Student: The target is the molybdopterin synthase catalytic subunit from a Leptospiraceae bacterium.

Target sequence: MKPFETAVKNPTIYARISDQALDSGELDRFCADDDRSGGQVLFRGVVRGSADGRAVARLEYEVHEAIAVNTMRTILQEVAASSALHFAGAIHRGGVVLPGQPAVLVLTAARHRRAAYQANEAIIHRIKHEAPIWKKEVFVDGTHRWGHNCEH

Starting binder: NKEELRKRLKRLKKEEDRLNEKYERQPKKFIRLYDSGLSNEELQRALKKQIAFKKSFDKEQARIDREIREVRRRLAQ

Backbone model:
């Protein structure tokens, strides 16, 4: 193992809550011209048109921006440190999100792809379980349920 | 017996409604508490409680969803 290949660096961390459509370019700009990161992974969590056989009209996210950003930043920082990431960023929607629209983006950048992939999955898992972001699924039939984190 | 299955489905949907009602006020209650000016210690306790609540709710909602799917599957036979 070569010391400089495993050196921990100060990763760039970016976290935001948006009430508007998500744009991956907001994250991609942090990795522009990055010749250190051979692995960059973007996760796009998109609202599906159905859940458990029920047609989804929309999702409604209840969120307080400051709390959610602070929690997301903590998660990103911790995972970036443990995974030697160069960049870790996440943007989550607040408010109404329609089927086909992204609700969350997570971008991770690391020297090699395995670390970027593993960190990306860990970040989205922790955001879903730890961040004070609450999802309400509203169905076409007018009923609703508060969403749960499904790990089928 | 399909009549028993329909009765169970009705009870499960009522259970889901009660669970949704419990959760309905949690996001706004948490946000109002935060806006009231928590100390760091109070905030950490509140965050831990909301994580625990979210985990418990996810488990119970998943159970209800699974049981409803099973009842609907049997009613369709």
């Amino acid at each position: 193992m070569k010391p400089f290949e495993t050196a921990v660096k100060n990763p760039t961390i970016y976290a935001r809550i948006s009430d508007q459509a998500l744009d991956s370019g907001e994250l991609d700009r942090f990795c522009a011209d990055d010749d250190r990161s051979g692995g960059q992974v973007l996760f796009r969590g998109v609202v599906r048109g159905s859940a458990d056989g029920r047609a989804v009209a929309r999702l409604e996210y209840e969120v307080h921006e400051a709390i959610a950003v602070n929690t997301m930043r903590t998660i990103l920082q911790e995972v970036a440190a443990s995974s030697a990431l160069h960049f870790a960023g996440a943007i989550h929607r607040g408010g109404v999100v329609l089927p086909g629209q992204p609700a969350v983006l997570v971008l991770t950048a690391a020297r090699h792809r395995r670390a970027a992939y593993q960190a990306n999955e860990a970040i989205i898992h922790r955001i879903k379980h730890e961040a004070p972001i609450w999802k309400k699924e509203v169905f076409v039939d007018g009923t609703h349920r508060w969403g749960h984190n499904c790990e089928h | 017996n399909k009549e028993e299955l329909r009765k169970r489905l009705k009870r499960l949907k009522k259970e889901e409604d009660r669970l949704n009602e419990k959760y309905e006020r949690q996001p706004k209650k948490f946000i109002r508490l935060y806006d009231s000016g928590l100390s760091n210690e109070e905030l950490q306790r509140a965050l831990k409680k909301q994580i625990a609540f979210k985990k418990s709710f996810d488990k119970e909602q998943a159970r209800i969803d699974r049981e409803i799917r099973e009842v609907r599957r049997r009613l369709a036979q």

Tutor: Every structure and binding outcome here is computed rather than measured.

Student: The first step changes the binder's Y to I at position 23, in helix 1, and L to M at position 47, in helix 2. Y23 hydrogen-bonds to the target's W134 and lies against it and W146; L47 grazes target I67, T71 and P132. Is the complex predicted to strengthen or weaken?

Tutor: To weaken. I23 keeps only W146, and M47 stays peripheral. Losing tyrosine's ring and hydroxyl may be the cost, though the replacements aren't separated.

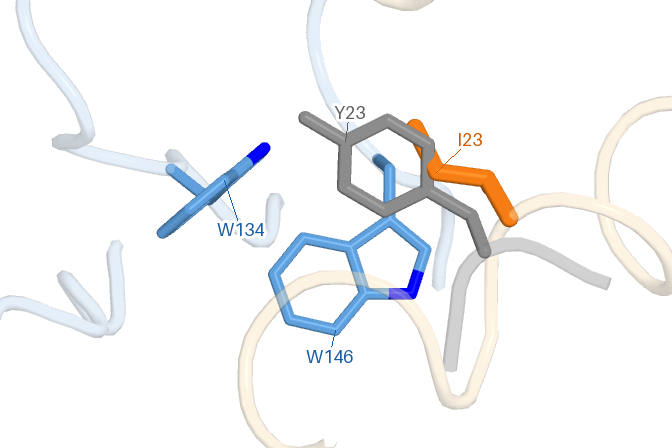
Y to I at position 23 beside target W134 and W146, with the old side chain gray, the new one orange and target residues blue. These views use one predicted model apiece and draw its polar contacts as dashes; the discussion ignores those that don't recur across predictions.

Student: Next come N to S at position 20, in helix 1, and I to T at position 51, in helix 2. N20 bonds to the backbone of target H144 and W146; I51 touches target E130. Upgrade or downgrade?

Tutor: A large predicted upgrade, making this the parent sequence. S20 keeps the W146 bond, T51 bonds to the backbone of target H129, and binder Y23 reaches that of target K135. Small hydroxyl side chains may let the helices settle against exposed backbone.

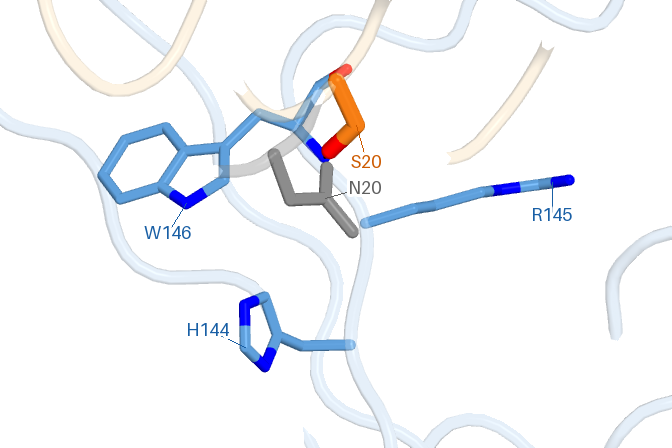
N to S at position 20, with target H144, R145 and W146.

Student: Take P to N at position 27, Y to W at position 34 and A to L at position 62. On the target, P27 touches E62 and W134, Y34 touches H64 and I67, and A62, in helix 2, touches H152. Does this compromise binding?

Tutor: Yes, severely in the prediction. N27 loses E62, W34 loses H64, and L62 moves to target H148 and C150. The binder shifts, perhaps to accommodate the added bulk, and its S20 and Y23 lose their backbone bonds.

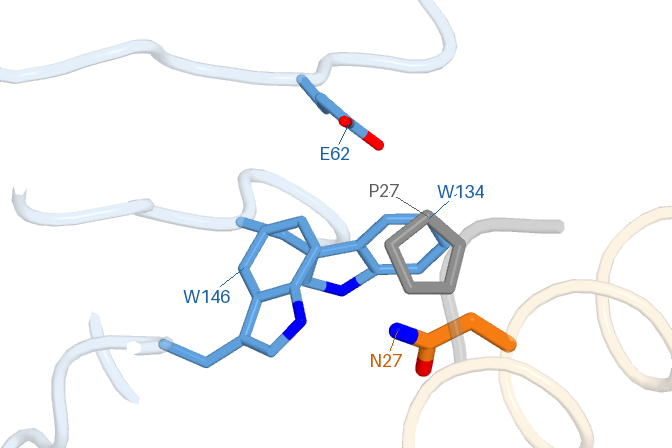
P to N at position 27, with target E62, W134 and W146.

Student: Predict the consequence of E to L at position 24 and Q to Y at position 26. These helix 1 residues rest against target W146 and W134, respectively.

Tutor: Probably much weaker engagement. The binder has no reliable placement, so contacts can't explain the result.

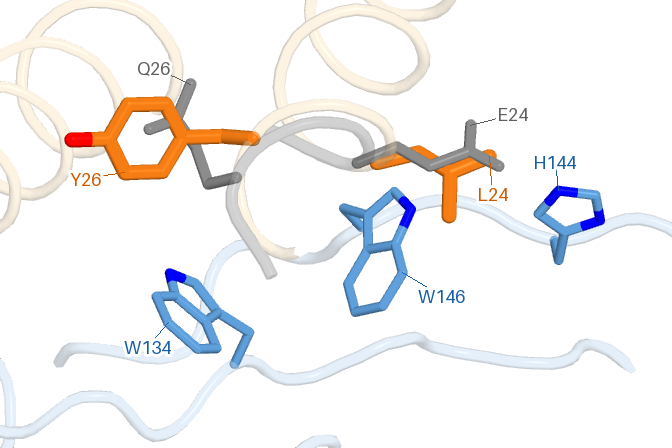
E to L at position 24 and Q to Y at position 26, with target W134, H144 and W146.

Student: Evaluate E to A at position 24 with D to N at position 65. E24 touches target W146; D65, in helix 2, bonds to target H148 but sits near the like-charged D52.

Tutor: It probably matches the parent sequence, which stays. A24 still touches W146, while N65 only brushes target D52 and H152. Relieved repulsion may offset the lost bond.

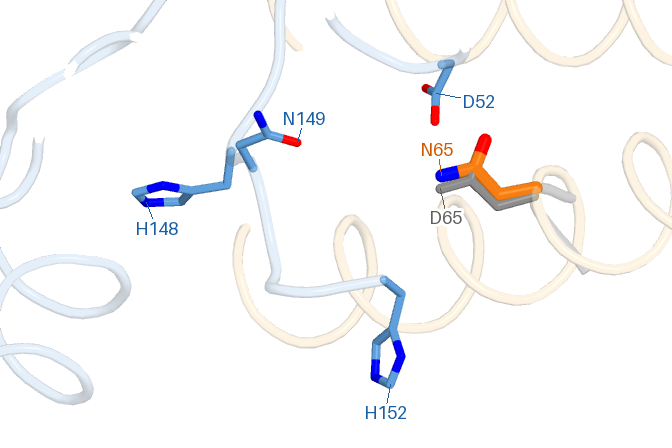
D to N at position 65, with target D52, H148, N149 and H152.

Student: Now E to Y at position 16, F to Q at position 30 and Q to S at position 61. In helix 1, E16 pairs with target R145 and F30 covers target H64, P132 and W134; in helix 2, Q61 touches target H148. Stronger or weaker?

Tutor: Weaker, by prediction. Y16 cannot form the salt bridge, Q30 retains only W134, and S61 makes no lasting contact. Any of these losses could matter.

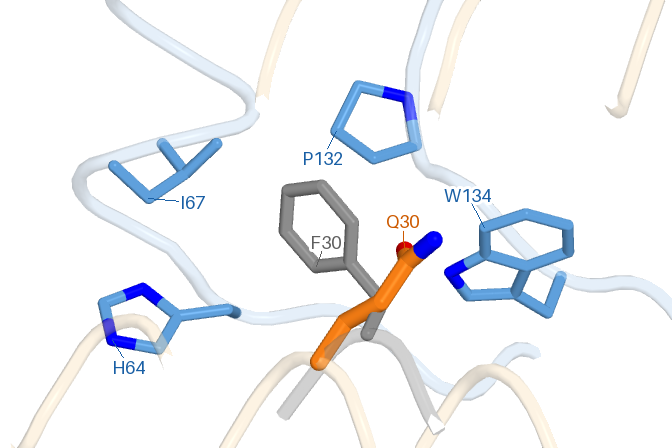
F to Q at position 30, with target H64, I67, P132 and W134.

Student: Is K to Y at position 55 with D to L at position 65 an upgrade or a downgrade? In helix 2, K55 leans on target H129, and D65 bonds to target H148.

Tutor: Neither; the prediction is a sideways move, and both are dropped. Y55 keeps H129 and bonds to target H125, while L65 trades H148 for contact with target D52. Gains and losses may cancel.

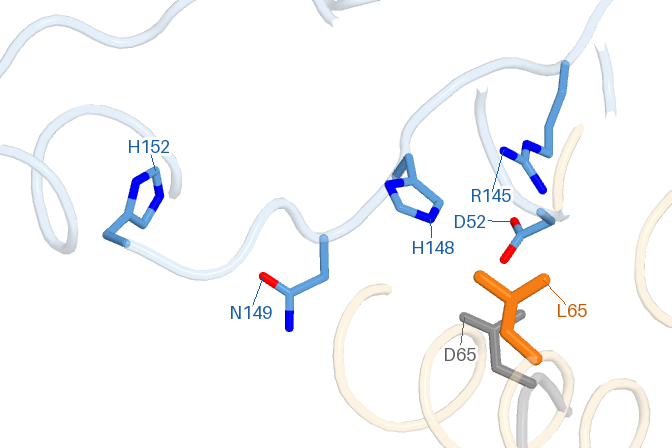
D to L at position 65, with target D52, H148 and H152.

Student: Do F to L at position 30 and F to W at position 57 compromise binding? F30 covers target H64, P132 and W134; F57, in helix 2, lies over target G147.

Tutor: Yes, the predicted loss is large. L30 swaps H64 for target I67, and W57 spreads onto target W146 and H148. Yet binder Y23 and T51 lose their backbone bonds, suggesting that the reshaped surface seats less well.

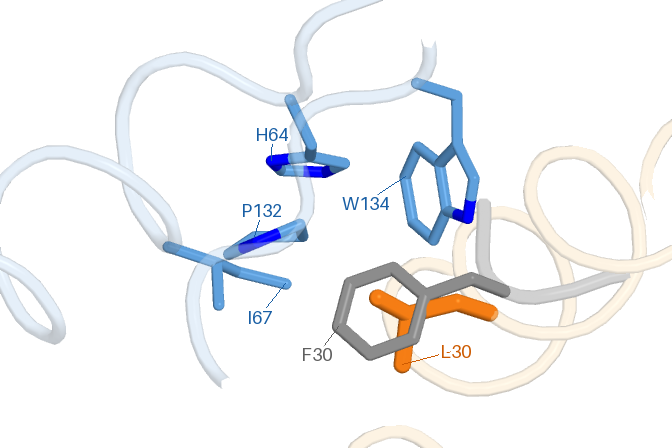
F to L at position 30, with target H64, I67, P132 and W134.

Student: What do you expect from P to K at position 27 and Q to D at position 61? P27 touches target E62 and W134, and Q61 touches target H148.

Tutor: Probably stronger engagement, and this becomes the parent sequence. K27 adds a salt bridge to E62 and contact with target W146. D61 bonds to target H148, H152 and the N149 backbone. A carboxylate plausibly suits this histidine-bearing loop, but either replacement could supply the gain.

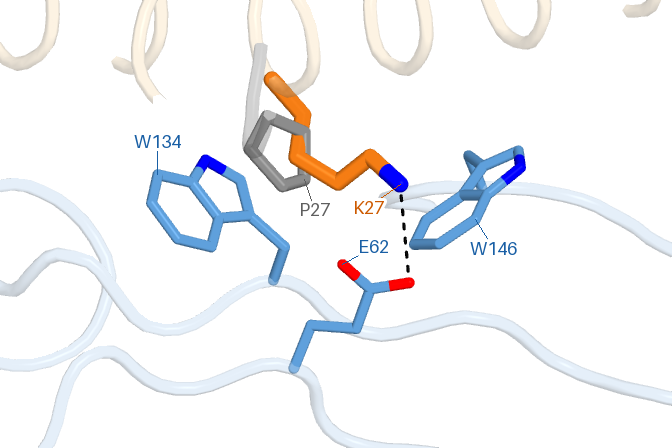
P to K at position 27, with target E62, W134 and W146.

Student: Evaluate K to W at position 54 with K to Q at position 55. Both helix 2 lysines touch target H129, and K54 bonds to the backbone of target A131 and I133.

Tutor: It probably underperforms the parent sequence by far, with no dependable binding arrangement. Lysine's slender chain can bring a charged amine to backbone carbonyls, which tryptophan is unlikely to imitate.

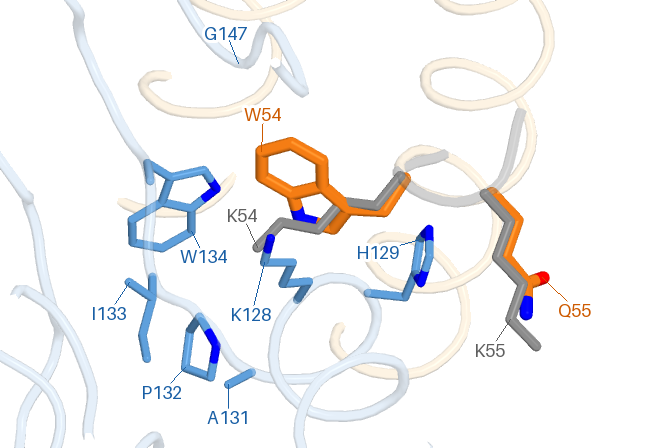
K to W at position 54 and K to Q at position 55, overlaid on the earlier pose near target H129, A131 and I133.

Student: Do E to R at position 24 and Y to N at position 34 strengthen or weaken the complex? E24 now bonds to target W146, and Y34 rests on target H64 and I67.

Tutor: They are predicted to weaken it greatly. R24 touches W146 without the bond, and N34 hardly reaches H64 or I67. Since alanine was tolerated at 24, that bond seems dispensable, leaving the lost ring or the new positive charge as suspects.

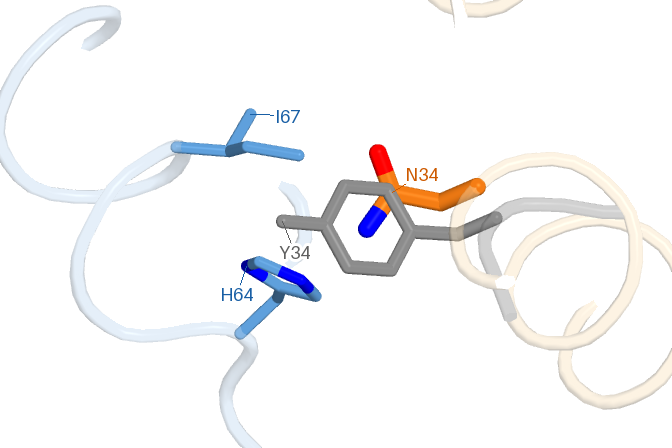
Y to N at position 34, with target H64 and I67.

Student: In helix 2, take L to H at position 43, K to R at position 54 and D to S at position 61. On the target, L43 skims I67, K54 bonds to A131 and I133, and D61 bonds to H148, N149 and H152. Upgrade or downgrade?

Tutor: A predicted downgrade. H43 settles against I67, and R54 keeps the backbone bonds and adds target K128. S61 retains only H148, so a looser hold on that loop may be responsible.

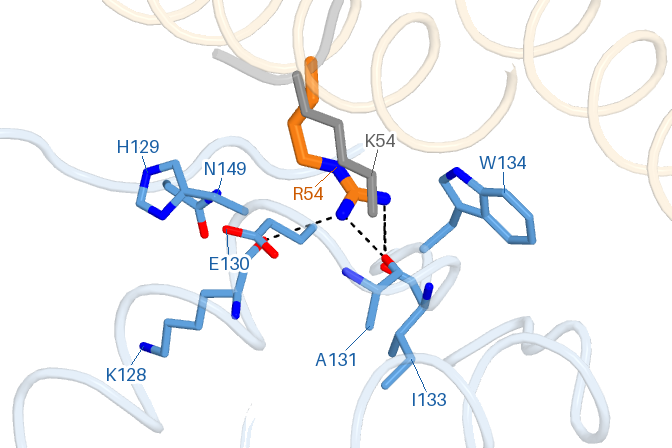
K to R at position 54, with target K128, H129, A131 and I133.

Student: Does T to L at position 51 with K to W at position 54 compromise binding? T51 now touches target E130, and K54 holds the backbone of target A131 and I133.

Tutor: Yes, heavily in the model, which again finds no convincing placement. Both variants with W54 behave this way, pointing to that tryptophan, though it never appears alone.

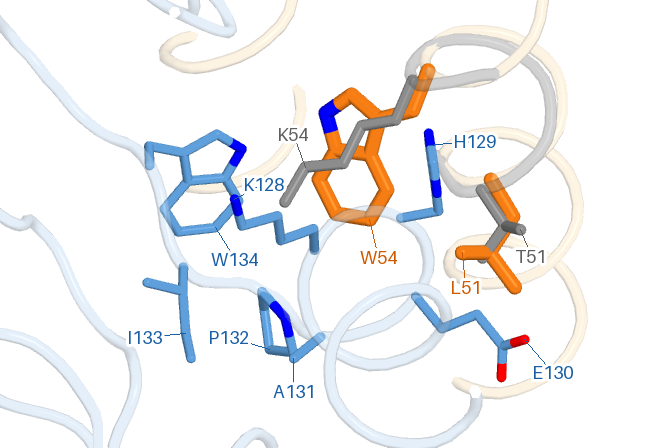
K to W at position 54 and T to L at position 51, overlaid on the earlier pose near target E130, A131 and I133.

Student: Predict the effect of F to L at position 30 and D to E at position 58. F30 touches target P132 and W134; D58, in helix 2, bonds to target N149.

Tutor: Probably far weaker engagement. E58 keeps its bond and reaches target G147, but L30 leaves W134 for target I67. The binder shifts, breaking its E16 salt bridge to target R145. Every variant lacking F30 has fared worse, hinting that its flat ring helps seat helix 1.

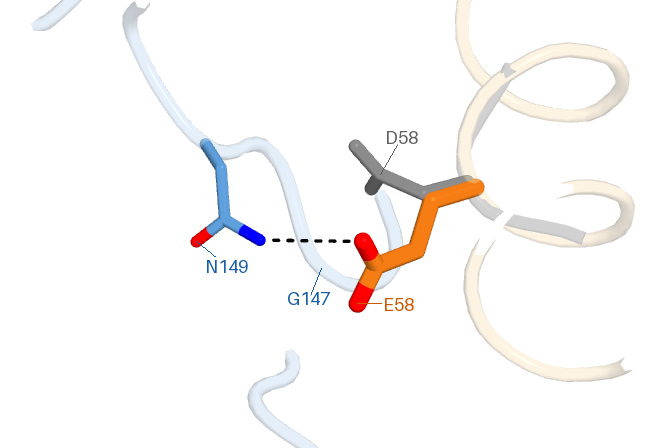
D to E at position 58, with the old binder overlaid on the new pose near target G147 and N149.

Student: Evaluate K to G at position 27, L to H at position 43 and K to Y at position 55. On the target, K27 pairs with E62 and touches W134 and W146, L43 skims I67, and K55 touches H129.

Tutor: It probably outperforms the parent sequence, and it takes over. G27 and H43 make little contact, while Y55 keeps H129 and bonds to target H125. Binder K28 and I31 now engage E62, perhaps making K27 unnecessary. H43 and Y55 appeared earlier without an overall gain, so the credit remains unclear.

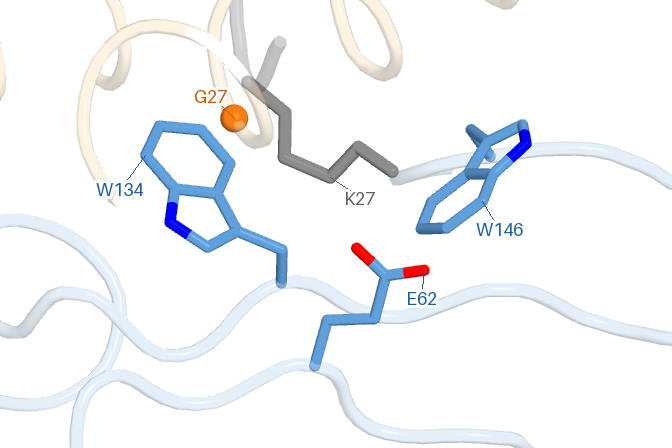
K to G at position 27, with target E62, W134 and W146.

Student: Do F to N at position 53 and F to L at position 57 strengthen or weaken the complex? These helix 2 rings lie against target W134 and G147, respectively.

Tutor: The prediction is much weaker. Neither new residue keeps a stable contact, and binder Y23 loses target W134 and K135. The smaller side chains probably leave gaps.

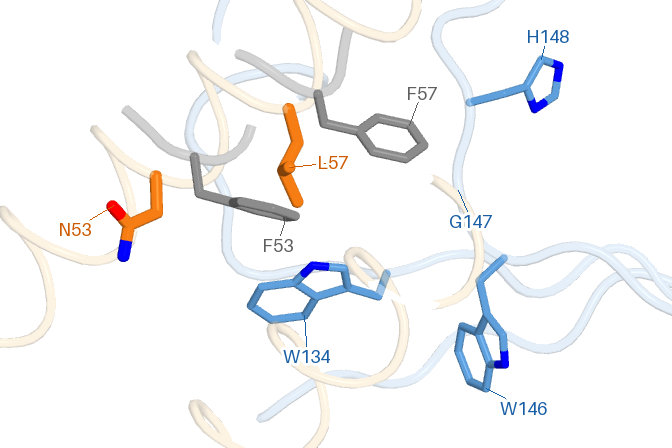
F to N at position 53 and F to L at position 57, with target W134, W146 and G147.

Student: Is S to W at position 20 with F to Y at position 53 an upgrade or a downgrade? S20 bonds to the backbone of target W146, and F53 touches target W134.

Tutor: A steep predicted downgrade, with the binder's placement unresolved. Tryptophan may be too large where serine and asparagine fit, though the added hydroxyl at 53 could also interfere.

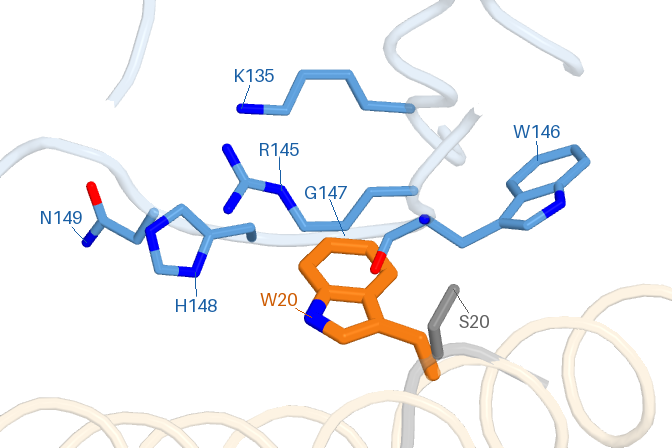
S to W at position 20, overlaid on the earlier pose near target R145, W146 and G147.

Student: Do Y to W at position 23 and K to D at position 54 compromise binding? Y23 touches target W134, W146 and G147 and bonds to the K135 backbone. K54 bonds to the backbone of target K128, A131 and I133.

Tutor: Yes, drastically in the prediction, and no trustworthy complex emerges. Aspartate cannot donate hydrogen bonds to carbonyls, and tryptophan lacks tyrosine's hydroxyl, so both attachments may be lost.

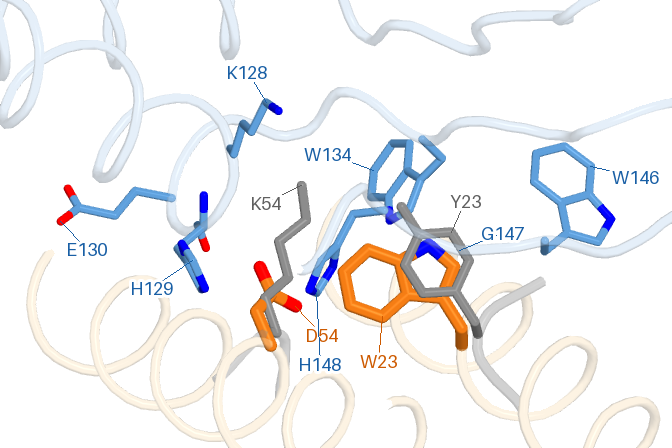
Y to W at position 23 and K to D at position 54, with target K128, H129, W134 and W146.

Student: Which design is best overall, and what does this target want?

Tutor: The best carries S20, G27, H43, T51, Y55 and D61. It is predicted to bind far better than the start, with a confidently modelled interface.

Final binder: NKEELRKRLKRLKKEEDRLSEKYERQGKKFIRLYDSGLSNEEHQRALKKQTAFKYSFDKEDARIDREIREVRRRLAQ

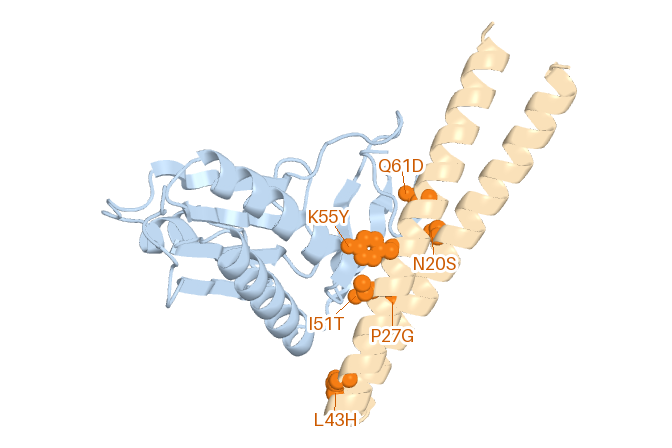
The final complex, with the target pale blue, the binder pale orange and side chains that differ from the start as orange spheres.

Tutor: The predictions favor aromatic cover around the target's W134 and W146, supplied by binder Y23, F30 and F53, with F57 over target G147 and Y34 against target H64 and I67.

They also favor well-fitted polar groups: lysine at binder position 54 for the backbone of target K128, A131 and I133, a small hydroxyl at 20 for the W146 backbone, and aspartate at 61 for H148, N149 and H152. Binder E16 and K28 complement target R145 and E62, and Y55 meets target H125 and H129.

Binder positions 27 and 65 appear more forgiving. The predictions argue against tryptophan at 20 or 54, an acid at 54, and shrinking or enlarging the central aromatic residues. Because the replacements came in groups, each single-position preference remains an inference.